Student: Which surface of the target does this nanobody cover?

Tutor: A mostly helical patch, with some adjoining loop residues, on a DUF4279 domain-containing protein from Vallitalea.

Student: Here is the target: MSTTVNAEFIIDGADFKPNIITNKLNIQPTEQYEKGDKVHNRNITRNSTCWTYSLGEEESIDINEQISKLIYILNDRNSILKWLNNKYNIDYLILVTIKVEDDIRPVMSIKAPVIKFLYDVGAELDIDMYDYS

And here is the starting binder: QVQLQESGGGLVQPGGSLRLSCAASGSTISDYIVGWYRQPPGKQREWVATITDDDITFYADSVKGRFAISRDNAKNTVYLQMNDLKPEDTAVYYCNADNDDDDSWGQGTQVTVSS

Predicted starting complex, target first:
């Protein structure tokens, strides 16, 4: 079994229309929900609206590979992302999920182009690591 | 519900210019974030340019410096001025208008850049 990495770009806010994000970024989300949507088979509702684009799990030994793919997909959108943040009071997050197999951990040093992207758009980076070794 | 009609497409030689129009009816276009998109032959639709409801403009890297988006509120119309056209600009061009309540697309206008 091989260690996998999934990188996701997540947009979260109190109450926005995900379709505006889809059109203005020209990226179909892999998942979305809106404030007030019911949580599956639960008697609770979502407190916020969320738009997510996930690369899916990939075998990897360096998380920068996945993050760089995601940034490439978002190429030339930095300015509109800044505008959307101010217009809709939404937040940006890159979530990296690592599933470790056989004690093989990927490189996790964050390279300068990634740091620049995060700063330019005001995005947070979050890393969830699950060790199955 | 805003209705959108694109026009101004056609055949043009490399290096030429065209101006596309996106005429809106049924609603005031300045209440929308308006975008131009294009679908090249055999490829997925790609974003070209956006003008916001407060007149801020954004461009894809492939068209920066060559294309200009603008809005004329008196005519209820958004324009895409396309200069220094290249064969890779050949596509069907669509406009889209979005706001909190509405999401509308035009029918498209063909742009062909060929010798």
């Amino acid at each position: 079994m091989s260690t996998t990495v999934n990188a996701e770009f997540i947009i979260d806010g109190a109450d926005f229309k995900p379709n505006i994000i889809t059109n203005k970024l020209n990226i179909q989300p892999t998942e979305q929900y809106e404030k007030g949507d019911k949580v599956h088979n639960r008697n609770i509702t979502r407190n916020s609206t969320c738009w997510t684009y996930s690369l899916g799990e990939e075998e990897s030994i360096d998380i920068n590979e996945q993050i760089s793919k995601l940034i490439y997909i978002l190429n030339d959108r930095n300015s509109i992302l800044k505008w959307l943040n101010n217009k809709y009071n939404i937040d940006y997050l890159i979530l990296v999920t690592i599933k470790v197999e056989d004690d093989i951990r990927p490189v996790m040093s964050i390279k300068a182009p990634v740091i620049k992207f995060l700063y330019d758009v005001g995005a947070e980076l979050d890393i969830d690591m699950y060790d199955y070794s | 519900q805003v209705q959108l009609q694109e026009s101004g497409g056609g055949l043009v030689q490399p290096g030429g210019s065209l101006r596309l129009s996106c005429a809106a009816s049924g609603s005031t276009i300045s209440d929308y974030i308006v975008g131009w998109y294009r679908q090249p032959p055999g490829k997925q639709r790609e974003w070209v340019a956006t003008i916001t409801d407060d007149d801020i403009t954004f461009y894809a890297d492939s068209v920066k410096g060559r294309f200009a988006i603008s809005r004329d509120n008196a005519k209820n119309t958004v324009y895409l001025q396309m200069n220094d056209l290249k064969p890779e600009d050949t596509a069907v061009y669509y406009c889209n208008a979005d706001n909190d309540d509405d999401d509308s697309w035009g029918q498209g206008t063909q742009v062909t850049v060929s010798s």

Tutor: Numbering runs sequentially along each chain, not by an antibody scheme. The target's patch includes helical N19, I20, N23, K24, S79, I80, W83, K87 and Y88, plus K17, N26 and D76 in loops. Every structure and outcome here is computed, not measured.

Student: Would you expect D53Y to help this binder engage the target?

Tutor: No, it should greatly hinder engagement. D53, in CDR2, forms a salt bridge with the target's K87, while the tyrosine variant has no reliable pose. Trading that negative charge for a bulky neutral ring probably explains the loss.

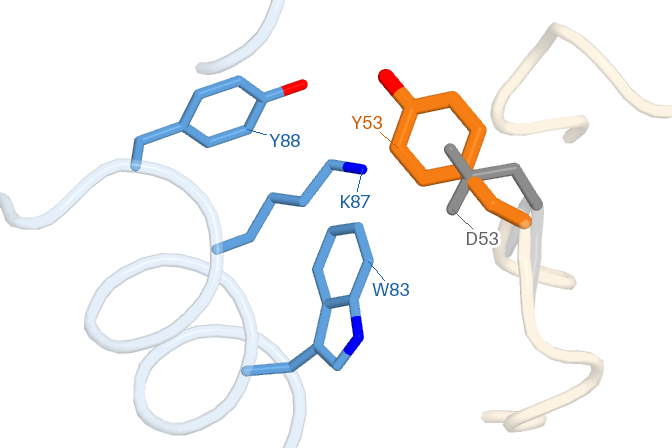
D53Y laid onto the earlier pose near the target's W83, K87 and Y88, with the old side chain gray, the new one orange and target residues blue. In every panel, a dashed line is a polar contact in that particular model; only those that persist from model to model count as bonds in the text.

Student: Does D54E make it a better binder?

Tutor: Yes, by prediction it does. D54, also in CDR2, only grazes the target's W83, whereas glutamate hydrogen-bonds to it. The extra methylene plausibly brings the same charge within reach. This candidate becomes the running best.

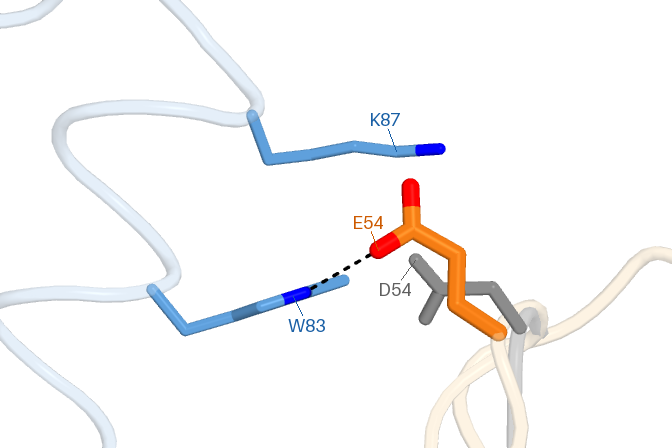
D54E beside the target's W83 and K87.

Student: Does the D100Y variant show enhanced affinity over the running best?

Tutor: No, predicted affinity is sharply diminished. D100, in CDR3, lightly touches the target's K17, I20 and Y88, and with tyrosine the binder is no longer placed convincingly. Such faint contacts explain little, though an acid may suit the nearby lysine.

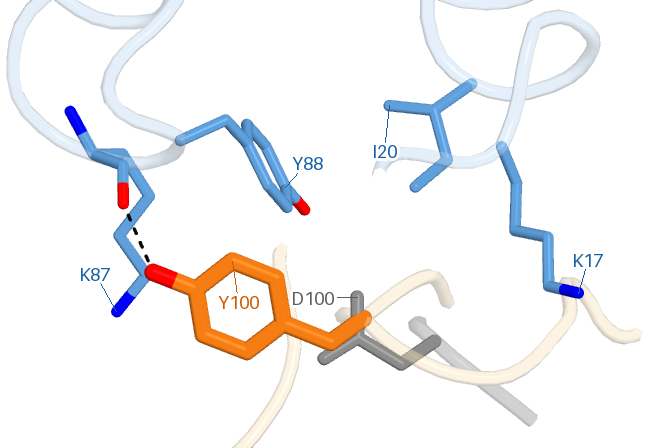
D100Y with the target's K17, I20, K87 and Y88.

Student: What happens to binding when the binder carries F58L?

Tutor: It probably deteriorates badly. The ring of F58, in CDR2, rests against the target's S79, I80 and W83. Leucine yields no trustworthy pose, perhaps because a smaller, branched side chain cannot cover that surface as a flat ring does.

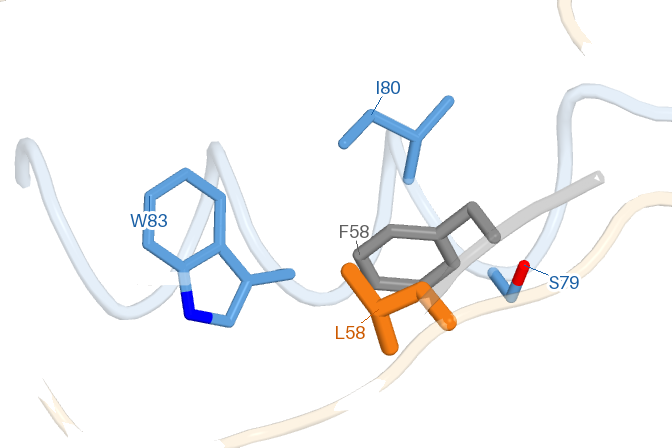
F58L with the target's S79, I80 and W83.

Student: Does I56L help or hurt?

Tutor: It hurts, in the prediction. I56, in CDR2, just brushes the target's W83, and leucine sits against it more fully. The added contact doesn't explain the decline, but isoleucine's branching near the backbone may help shape the loop.

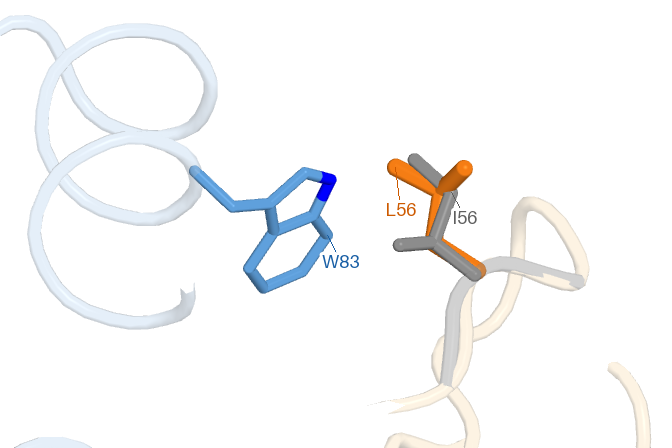
I56L beside the target's W83.

Student: Does D103P leave binding unchanged?

Tutor: No, predicted binding goes far down. D103, in CDR3, hydrogen-bonds to the target's N19 and N23, while proline keeps only a glancing contact with N23. Its side chain cannot hydrogen-bond to these amides, and its ring may also strain the loop.

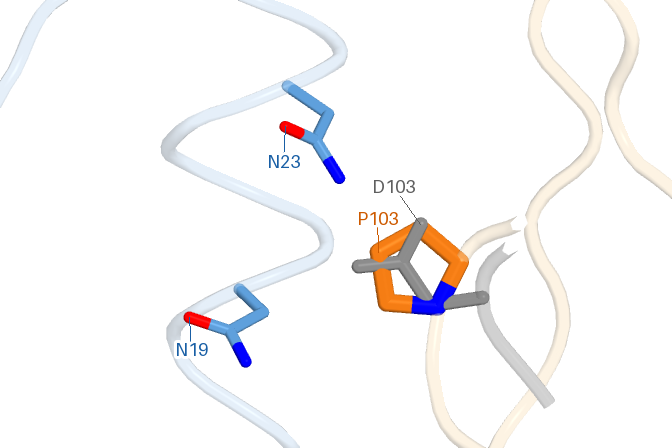
D103P with the target's N19 and N23.

Student: Would you expect T50A to help engagement?

Tutor: No, it should set engagement back severely. T50, in CDR2, lies against the target's I80, and the alanine variant has no dependable pose. Removing threonine's methyl and hydroxyl may leave a gap beside that hydrophobic residue.

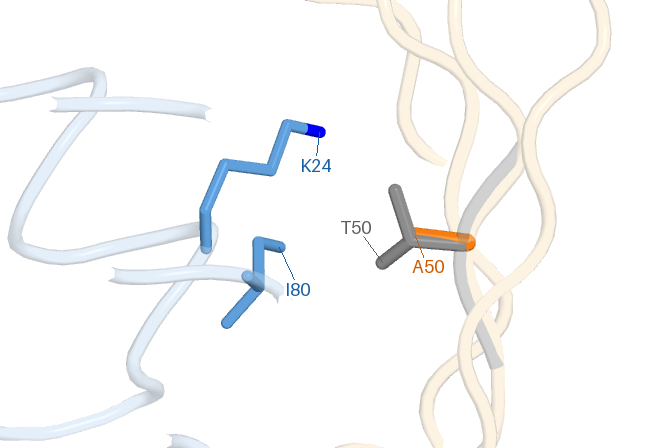
T50A laid onto the earlier pose, with the target's K24 and I80.

Student: Does F58Y make a better binder?

Tutor: No, a much worse one is predicted. Tyrosine retains the ring that meets the target's S79, I80 and W83, yet the pose becomes uncertain. Its hydroxyl may be crowded or buried without a partner. Together with leucine, this suggests a close fit to phenylalanine.

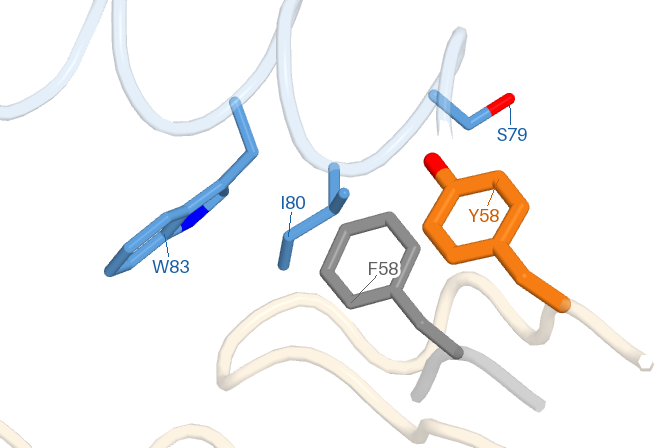
F58Y with the target's S79, I80 and W83.

Student: Is affinity enhanced in the G35A variant?

Tutor: No, it is expected to fall steeply. G35, in CDR1, makes marginal contact with the target's K24, and alanine leaves no credible pose. Even a methyl may take up room that the lysine needs.

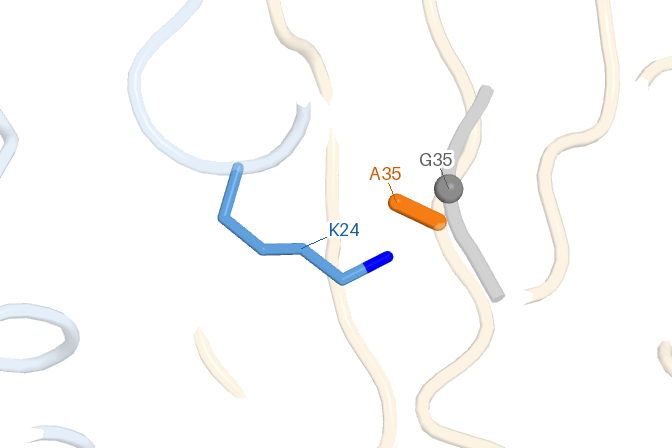
G35A beside the target's K24.

Student: What happens to binding with D98L?

Tutor: It probably deteriorates a great deal. D98, in CDR3, sits against the target's N23 and K24, hydrogen-bonding to the first and forming a salt bridge with the second. Leucine's side chain can make neither bond, which likely explains why no clear pose emerges.

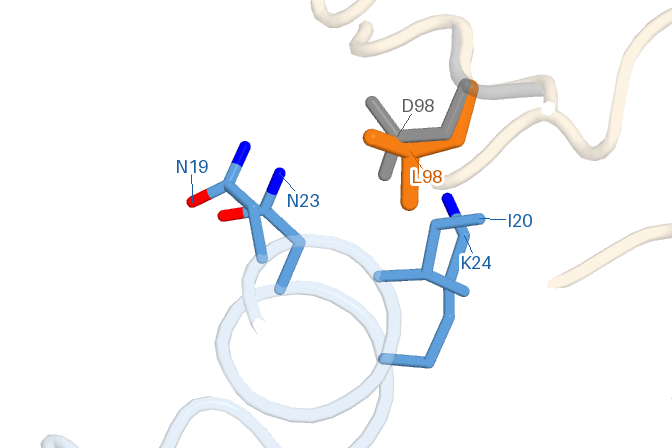
D98L laid onto the earlier pose, with the target's N19, I20, N23 and K24.

Student: Does D98P help or hurt?

Tutor: It hurts heavily, as modelled, and the binder's placement is again unreliable. Proline also removes the carboxylate that serves the target's N23 and K24, and may distort CDR3 besides.

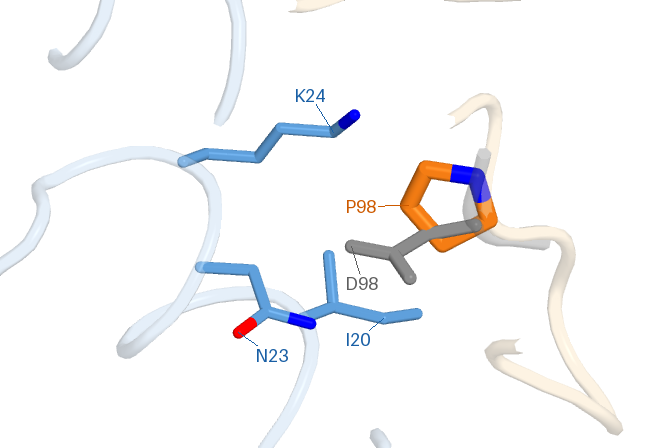
D98P with the target's I20, N23 and K24.

Student: Does I56D leave binding unchanged?

Tutor: No, computed binding goes down. Aspartate packs against the target's W83 and hydrogen-bonds to it, where isoleucine hardly reaches it. As with leucine, more contact brings no predicted gain, so isoleucine may matter mainly to the binder's own structure.

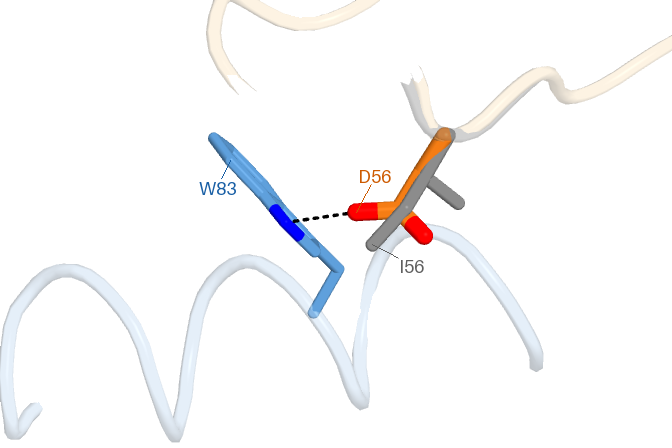
I56D beside the target's W83.

Student: Would you expect D98E to help the binder engage?

Tutor: No, it should be a major hindrance. Glutamate keeps the charge that pairs with the target's K24, but gives no convincing pose. With leucine and proline also faring poorly, the site between N23 and K24 seems to need aspartate's short reach as well as its charge.

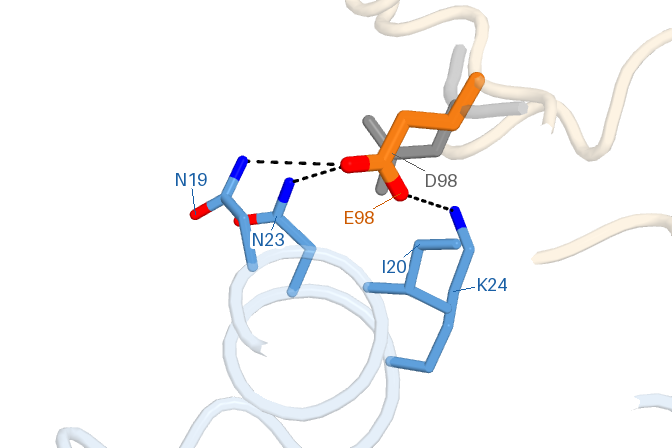
D98E with the target's N19, I20, N23 and K24.

Student: Does D103S make this a better binder?

Tutor: Yes, a far better one by prediction. Serine hydrogen-bonds to the target's N19 and N23 just as aspartate does, so the contacts alone don't explain the gain. Unlike proline, it keeps those bonds, and neutral partners may favor a hydroxyl over a charge that is costly to strip of water. D103S joins D54E in the running best.

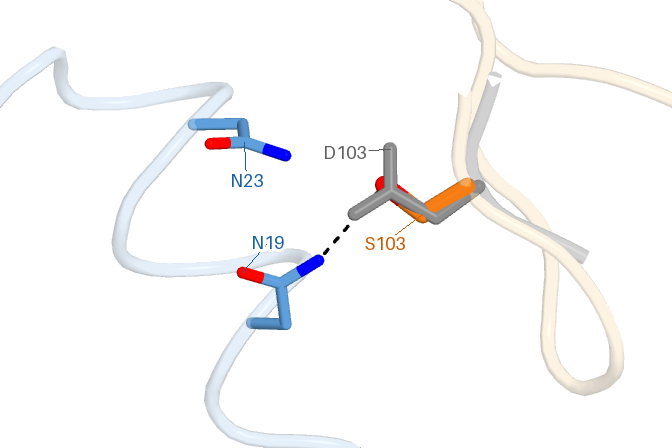
D103S with the target's N19 and N23.

Student: Does the I33P variant show enhanced affinity?

Tutor: No, modelled affinity is greatly diminished. I33, in CDR1, nestles against the target's K24, W83 and Y88 and makes a backbone hydrogen bond to K24. The proline variant has no secure pose, plausibly because its ring alters both the packing and the backbone.

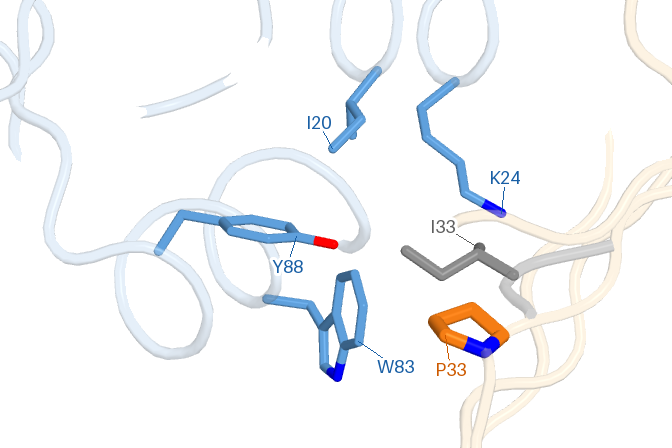
I33P with the target's I20, K24, W83 and Y88.

Student: What happens to binding with T52M?

Tutor: It probably deteriorates markedly. T52, in CDR2, sits against the target's W83, and with methionine the complex cannot be modelled confidently. The longer side chain may not fit where compact threonine does.

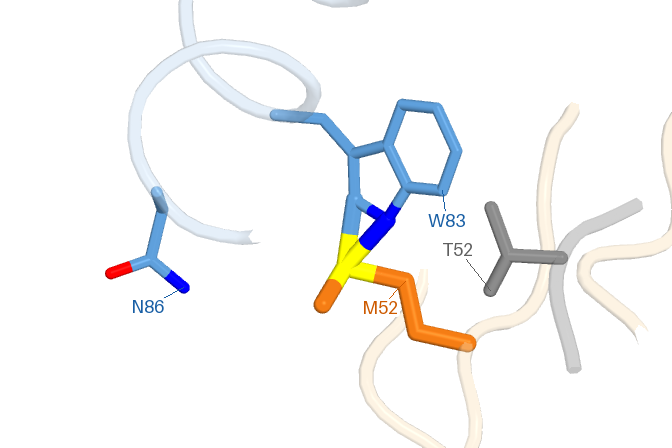
T52M with the target's W83 and N86.

Student: Which design is best overall?

Tutor: The D54E/D103S design, predicted to bind far better than the start, with a confident interface. In its model, E54 also forms a salt bridge with the target's K87.

Its sequence is: QVQLQESGGGLVQPGGSLRLSCAASGSTISDYIVGWYRQPPGKQREWVATITDEDITFYADSVKGRFAISRDNAKNTVYLQMNDLKPEDTAVYYCNADNDDDSSWGQGTQVTVSS

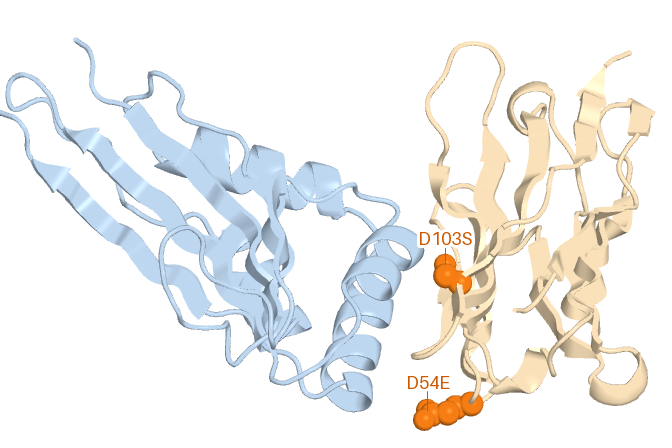
The final complex, with the target pale blue, the binder pale orange and the side chains changed from the start as orange spheres.

Student: So what does this target want from a binder?

Tutor: The predictions favor acids at its lysines: aspartate specifically at binder position 98 for K24, and D53 with the longer E54 near K87 and W83. Its neutral N19 and N23 favor a small, uncharged hydrogen-bonding residue, serine, at 103. Around the target's I80, W83 and Y88, they favor close packing from the binder's I33, T50, T52 and F58, with G35 kept small and I56 and D100 retained. The binder's framework residues Y37, R45, W47, D61 and W105 also meet the target, at N23, N26 or D76, but are untested.

They disfavor proline at 33, 98 or 103, tyrosine in place of the acids at 53 or 100, resizing the closely packed side chains, and changing position 56 merely to add contact with W83.